# A minibinder for a HEAT repeat protein

The target is a HEAT repeat domain-containing protein from a Cloacimonadota bacterium.

Target sequence: MIDRKNNVDELLKDLNSNDIKKRLSAVNELVKMGGRHAENELIKLLSDDSWHMRVYVAKILGGFGKDIISSILRVAKHGVWYVRSAACLTLGYIGEIECIDPLLTFLEDDSSRVRIDAEEAILSIINRDRVKFVETYLSRKDADFQEFILEKLKKIDSDLYKDILDEGS

Starting binder: MRIDPDSLDDEQVEALAALFEEHGDYKGLGDPNAPDDDEIDPEQLAARREFLRALDEFMDEWQARR

In silico complex, binder last:
Amino acid sequence: MIDRKNNVDELLKDLNSNDIKKRLSAVNELVKMGGRHAENELIKLLSDDSWHMRVYVAKILGGFGKDIISSILRVAKHGVWYVRSAACLTLGYIGEIECIDPLLTFLEDDSSRVRIDAEEAILSIINRDRVKFVETYLSRKDADFQEFILEKLKKIDSDLYKDILDEGS
Amino acid sequence: MRIDPDSLDDEQVEALAALFEEHGDYKGLGDPNAPDDDEIDPEQLAARREFLRALDEFMDEWQARR
């Protein structure tokens, strides 16, 4: 007879193991469990010491969709640079247009590594649905905001910037 | 939208662990012990992109076996 509390305790121990295989197996069990508790434990792993693990977990979390955006932003708000970086990766993998506003904030992050991840996440989201990006951000009447986002896009990817402007002409 | 992934089997966990080890340490770009605000090394940036691509391919193969 297996005590369910002992199984959860063993899983949490494995999530903190020095052995990457044990951590990966524990992540695998979290994915199988699903639910809000598993989601919260996966979000905590955005602070794992291994960059590869942070990327892998970000990709898993991306599949949870827009429902977790606020949770990702909460973790990033007080996070160290590599947590903020993993949050940007996650937002890019979520891939929803709603992720662009917070990512624009990360373009001004103190860490160059966070800025790189924010740039790539923004590009990924735009390339997923250019029409939605144009409708959401470039059809607004607020000229200051349009100028702001177009200047950022030009710096990030001048070819994409030109393509978007030519399509609008 | 819910992702519906099967869990990795033991062989796939081993393969994923090997993938992590194969792609090495990105000093200054992904290392929590590295200085926060270093100049971006193009070689490290390329290595970053290589791992991201390799992980995508791994997960695509995983999904394809379903």

None of these binders has been made or assayed, and all structures and effects on binding are computed predictions.

## Around the target's His52 and Lys59

The first mutant combines G24L, Y26W and D38Y. In the starting binder, Gly24 grazes the target's His52, Asp38 grazes its Ser112, and Tyr26 has no steady partner. Predicted stability is essentially unchanged. New backbone hydrogen bonds reach both target residues and Tyr38 rests on the target's Arg113, but binder Ile40 leaves Ser112, possibly offsetting the gains.

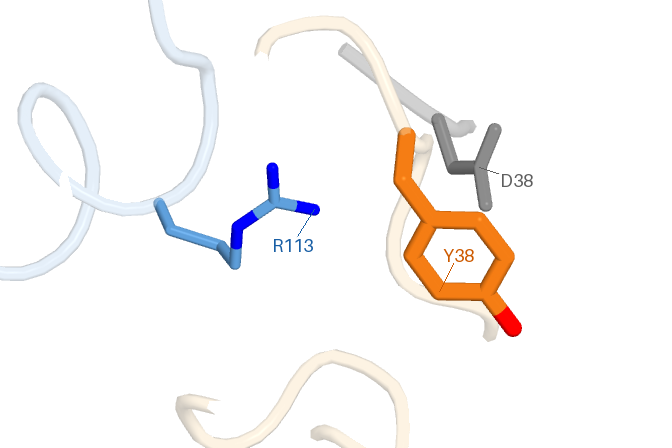
D38Y near the target's Arg113, with the old side chain in gray, the new one in orange and target residues in blue. Here and below, any dashes link polar atoms that lie close in one sampled model; the discussion ignores those that don't recur across predictions.

D56E lengthens a binder side chain that forms a salt bridge with the target's Lys59. The substitution is predicted to be neutral. Glutamate keeps the bridge, probably because a flexible lysine can meet either acid.

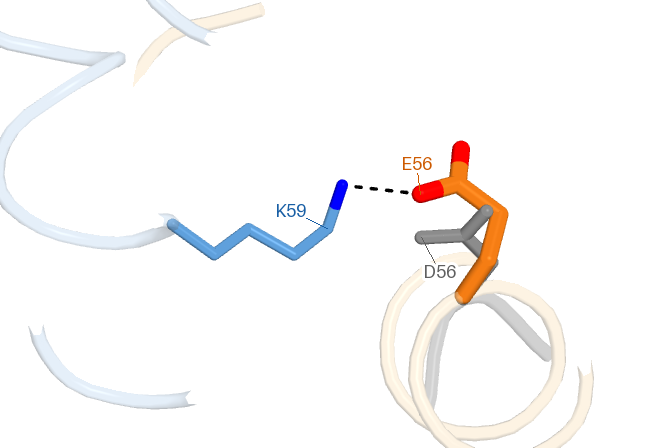
D56E beside the target's Lys59.

F51M replaces a ring in the binder's third helix that lies against the target's Trp51, His52 and Val55. This mutant is predicted to destabilize the complex. Methionine keeps Trp51 and Val55 but misses His52, and binder Phe20 loses part of its packing. A broad, rigid ring appears to fill this site better than a flexible chain.

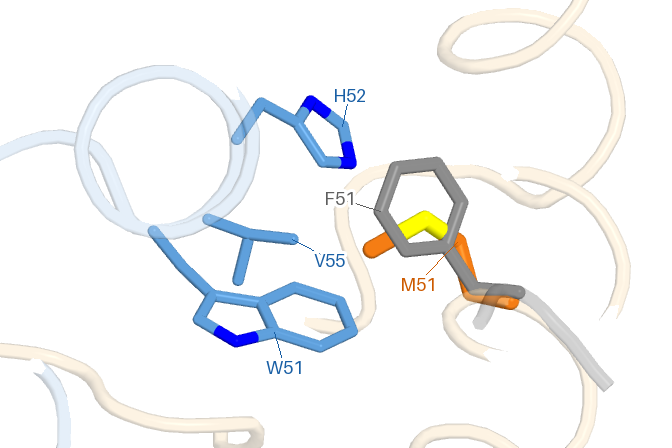
F51M with the target's Trp51, His52 and Val55.

## The first two helices and their neighbors

Q12F alters a glutamine in the binder's first helix that has no steady target contact. The substitution is predicted to stabilize the complex, and the mutant becomes the current lead. Phe12 settles against the target's Asn28 and Tyr56, while the binder's N-terminal loop rearranges to meet the target's Val31 and Ile60. The ring probably buries surface that glutamine leaves uncovered.

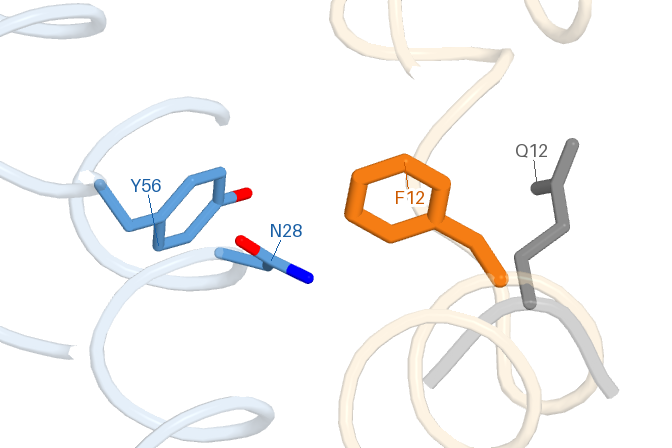
Q12F with the target's Asn28 and Tyr56.

G28A adds a methyl group in the second helix, where binder Gly28 brushes the target's Trp81 and Arg113. Little changes in predicted stability. Ala28 finds no partner and binder Leu29 slips off Arg113, suggesting that these contacts contribute little.

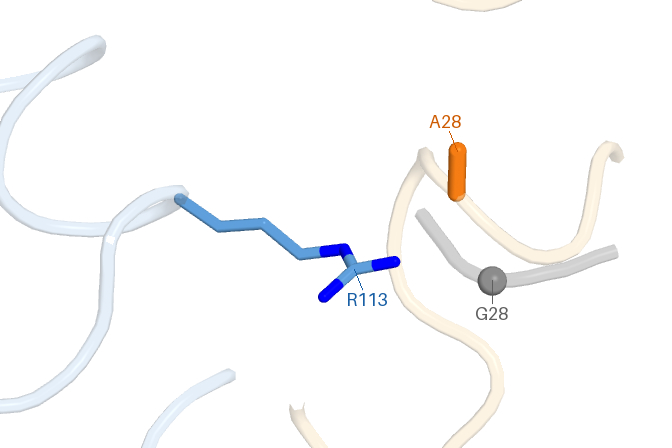
G28A near the target's Arg113.

I3V, F20L and R49G come together. Binder Ile3 touches the target's Ile60, Phe20 covers its Ile20, Leu24, His52 and Met53, and Arg49 pairs with its Glu120. The complex is predicted to be about as stable as with the current lead. Val3 keeps Ile60, Leu20 keeps all but Met53, and the salt bridge disappears. Leucine seems an adequate hydrophobe at position 20, and the bridge looks dispensable.

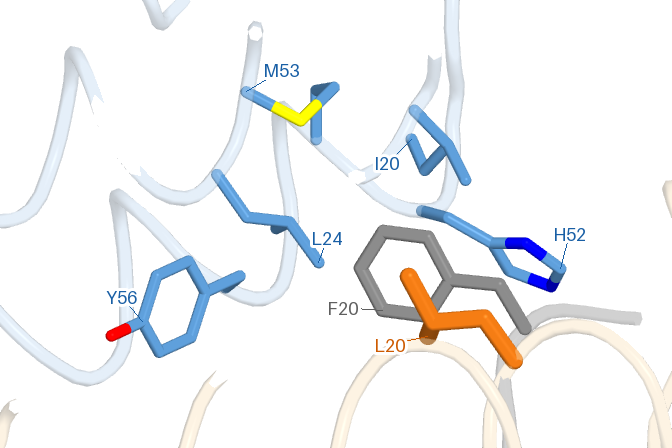
F20L among the target's Ile20, Leu24, His52, Met53 and Tyr56.

The next mutant carries L8V, F12Y and D56E. Binder Leu8 contacts the target's Asn28, Val31 and Lys32, Phe12 meets its Asn28 and Tyr56, and Asp56 lies by its Lys59. No clear stability change is predicted. Val8 gives up Val31, Glu56 only skims Lys59, and Tyr12 retains the ring's packing while adding a hydrogen bond to Tyr56. Either aromatic residue apparently suits position 12.

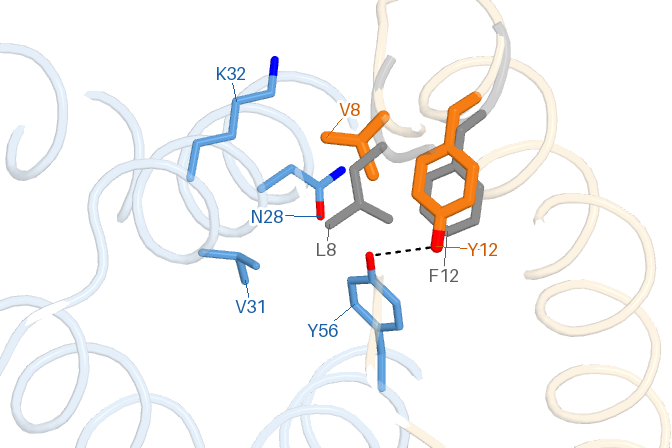
L8V and F12Y with the target's Asn28, Val31, Lys32 and Tyr56.

P5Q, E14L and A34R affect binder Pro5, which rests on the target's Lys32, Glu14, which pairs with its Lys21, and Ala34, at the edge of its Trp81. Their predicted net effect is negligible. Gln5 detaches, Leu14 touches Lys21 without a salt bridge, and Arg34 approaches the like-charged target Arg113. A new bridge from binder Asp9 to Lys32 may compensate.

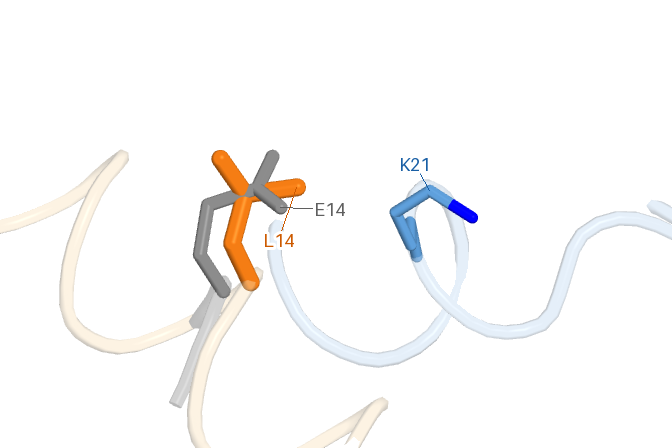
E14L beside the target's Lys21.

## The third helix and the loop before it

L29A, R48K and E57R are combined. Binder Leu29 leans on the target's Arg113, while Arg48 lies on its Trp51, hydrogen-bonds to Ser85 and pairs with Asp117. Binder Glu57 has no steady partner. The mutant is predicted to match the current lead. Ala29 makes only glancing contacts and Arg57 stays free. Lys48 loses Ser85 but keeps Trp51 and Asp117, so a long cationic chain may be all this site needs.

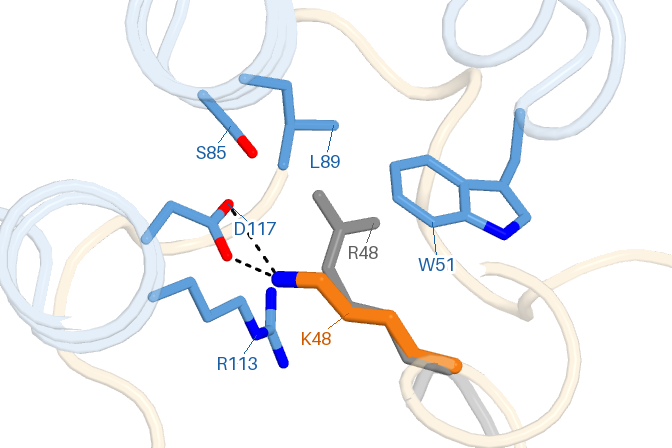
R48K with the target's Trp51, Ser85, Leu89, Arg113 and Asp117.

Another mutant joins D36M, E39Q and L55R. Binder Asp36 touches the target's Trp81 and hydrogen-bonds to its Ser111, Glu39 skims its Ser112, and Leu55 sits on its Val55 and Tyr56. Together they are predicted to destabilize the complex. Met36 loses the hydrogen bond and Gln39 detaches. Arg55 bonds to the target's Tyr93 and Val55 backbone but abandons the hydrophobic packing. Placing a positive charge against the target's Lys59 may be costly, though no single cause is isolated.

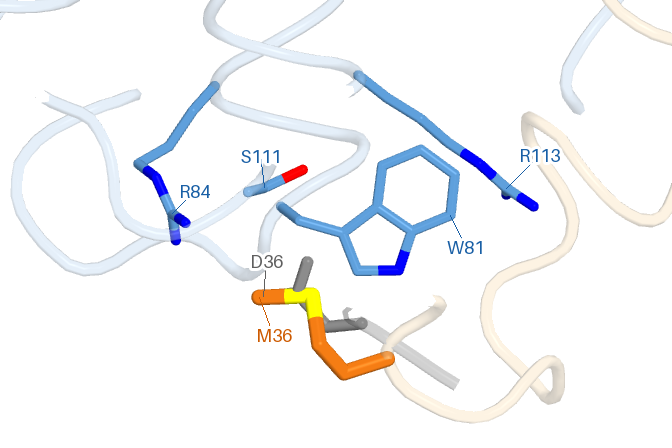
D36M with the target's Trp81, Arg84, Ser111 and Arg113.

D38E, R48K and L55F change binder Asp38, paired with the target's Arg115, Arg48, which meets its Trp51, Ser85 and Asp117, and Leu55, on its Val55 and Tyr56. The set is predicted to stabilize the complex and is carried forward as the current lead. Glu38 loses the bridge in this model, and Lys48 again keeps Trp51 and Asp117. Phe55 retains leucine's partners and extends to the target's Lys59. That wider nonpolar cover is a plausible source of the gain, but L55F is not tested alone.

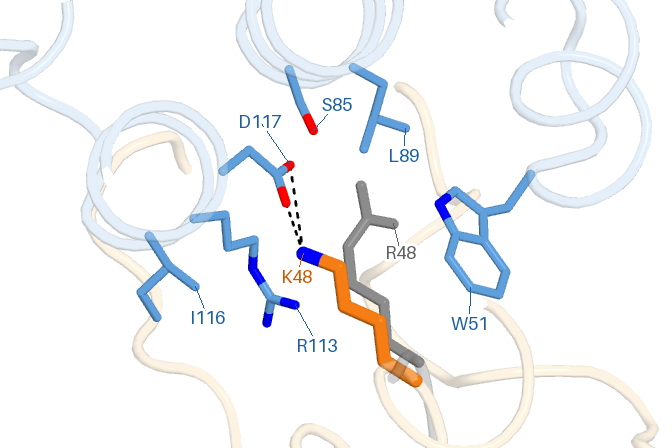
R48K with the target's Trp51, Ser85, Leu89, Arg113, Ile116 and Asp117.

## Side chains across the binding face

F20A, I40S and D60G shrink binder Phe20, on the target's Ile20, Leu24 and His52, Ile40, on its Arg113 and Ile116, and Asp60, at the fringe of its Lys59. The mutant is predicted to destabilize the complex severely. Ala20 reaches only His52, Ser40 trades its packing for a backbone hydrogen bond to the target's Ser112, and Gly60 has no partner. Lost hydrophobic burial is the likely cost, and glycine may also weaken the helix.

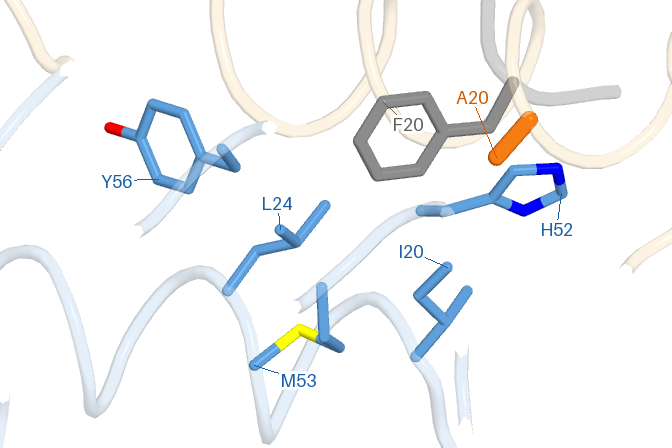
F20A with the target's Ile20, Leu24, His52, Met53 and Tyr56.

L29A, now alone, trims a binder leucine that touches the target's Trp51 in the current lead. Predicted stability holds steady. Alanine merely brushes the target's Arg54, Trp81 and Arg113, again implying that bulk here matters little.

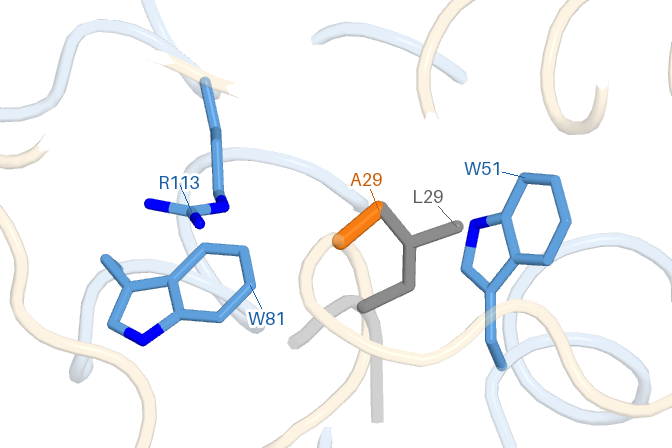
L29A near the target's Trp51, Trp81 and Arg113.

M1L, P5A and L16S follow. Binder Met1 grazes the target's Gly63, Pro5 meets its Lys32, and Leu16 nestles against its Leu24 and Tyr56. Destabilization of the complex is predicted. Leu1 and Ala5 behave much like their predecessors, whereas Ser16 hardly reaches either partner. A small polar residue on this nonpolar patch is the likeliest explanation.

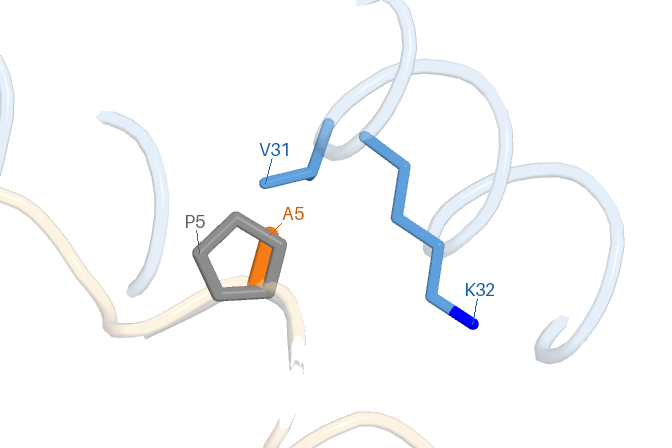
P5A beside the target's Val31 and Lys32.

P32A removes a binder loop proline that lies on the target's Tyr82. The predicted effect is neither stabilizing nor destabilizing. Alanine keeps only a faint contact, so the proline's packing appears to be secondary.

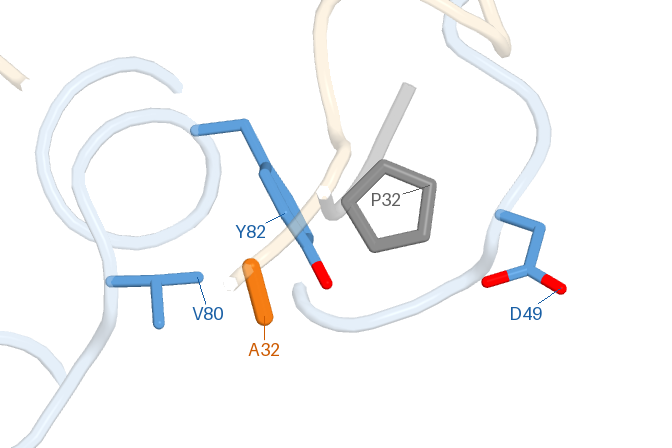
P32A near the target's Asp49, Val80 and Tyr82.

V13E, F20R and F51L replace binder Val13, on the target's Lys21 and Leu24, Phe20, on its Ile20, Leu24 and His52, and Phe51, on its Trp51, His52 and Val55. This combination is predicted to destabilize the complex greatly. The binder shifts position, Glu13 nears the like-charged target Asp19, Arg20 only grazes His52, and Leu51 holds just Trp51. Charging hydrophobic positions while removing both rings probably undermines the center of the interface.

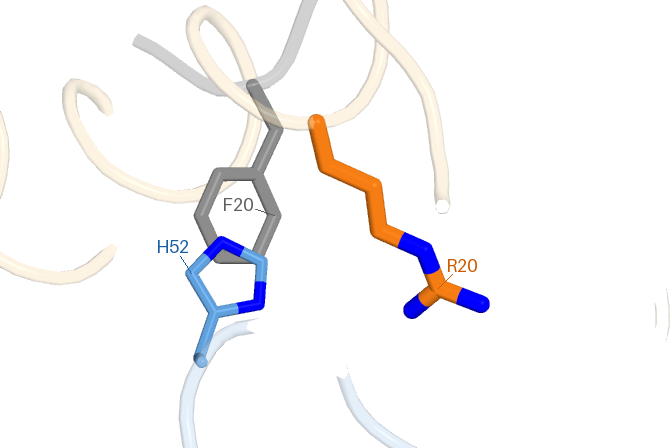
F20R near the target's His52, with the old binder superimposed on the new pose.

## The target's Asn28, Trp51 and flanking surfaces

V13T, Y26A and K27E involve binder Val13, against the target's Lys21 and Leu24, Tyr26, against its Trp51, and Lys27, which has no steady partner. The mutant is predicted to stabilize the complex and takes over as the current lead. Thr13 hydrogen-bonds to the target's Asn28, and Ala26 still touches Trp51. Glu27 hydrogen-bonds to the target's Ser50 and His52 and to the backbone of Trp51 and His52. A carboxylate suits the free backbone NH groups at the start of a helix, so capping may explain the gain, although the three substitutions are not separated.

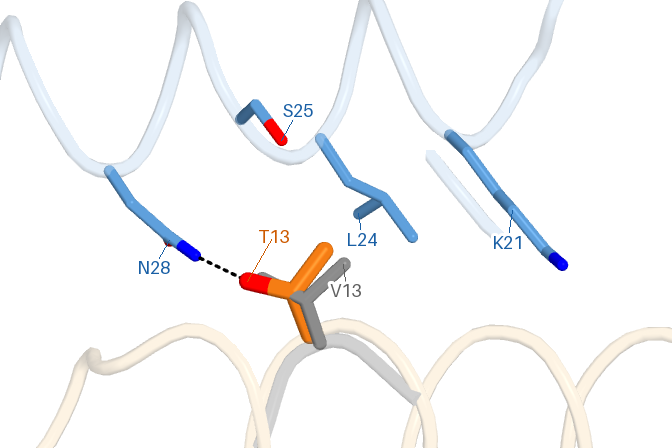
V13T with the target's Lys21, Leu24, Ser25 and Asn28.

I40V, R49K and F51L are conservative substitutions of binder Ile40, on the target's Ser112 and Ile116, Arg49, paired with its Glu120, and Phe51, on its Trp51, His52 and Val55. The prediction is that they destabilize the complex. Val40 and Lys49 keep their partners, but Leu51 loses His52 and Val55, and binder Glu27 lets go of the target's Ser50. As with F51M, the missing ring is the probable cause.

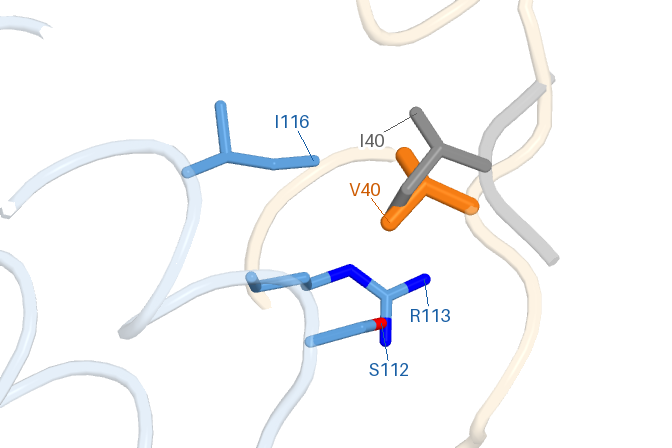
I40V with the target's Ser112, Arg113 and Ile116.

R2K exchanges a binder arginine that rests on the target's Phe64. Stability is predicted to stay about the same. Lysine only brushes the target's Gly63, suggesting that this terminal contact counts for little.

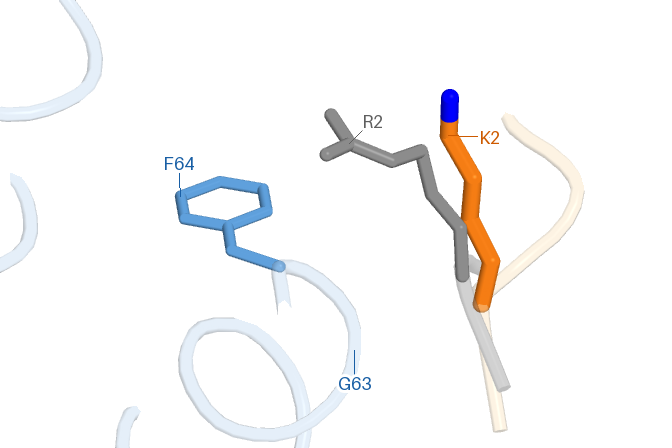
R2K near the target's Gly63 and Phe64.

## What the target asks of a binder

The best design carries Q12F, V13T, Y26A, K27E, D38E, R48K and L55F. It is predicted to form a far more stable complex than the starting binder, with a confidently modelled interface.

Final binder: MRIDPDSLDDEFTEALAALFEEHGDAEGLGDPNAPDDEEIDPEQLAAKREFLRAFDEFMDEWQARR

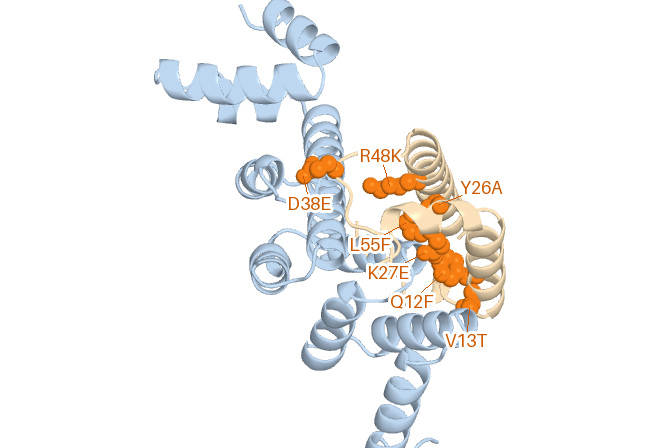
The final complex, with the target in pale blue, the binder in pale orange and side chains that differ from the start as orange spheres.

The predictions favor broad hydrophobic cover of the target's Ile20, Leu24, Trp51, His52, Val55 and Tyr56. The clearest evidence, from single substitutions, supports an aromatic ring at binder position 12 and phenylalanine at 51. Combined mutants point to phenylalanine at 55, leucine at 16, and phenylalanine or leucine at 20.

Around this core, the models favor glutamate at binder position 27 to cap the target helix beginning at Trp51, and threonine at 13 facing the target's Asn28. They accept lysine or arginine at 48, by the target's Asp117, and a branched hydrophobe at 40 appears to suit its Ile116. Binder positions 2, 28, 29 and 32 tolerate the changes tried, and the salt bridges from 14 and 49 seem expendable.

The predictions disfavor methionine or leucine at binder position 51. With less certainty about individual blame, they also argue against serine at 16, alanine at 20, glutamate at 13, and arginine at 20 or 55.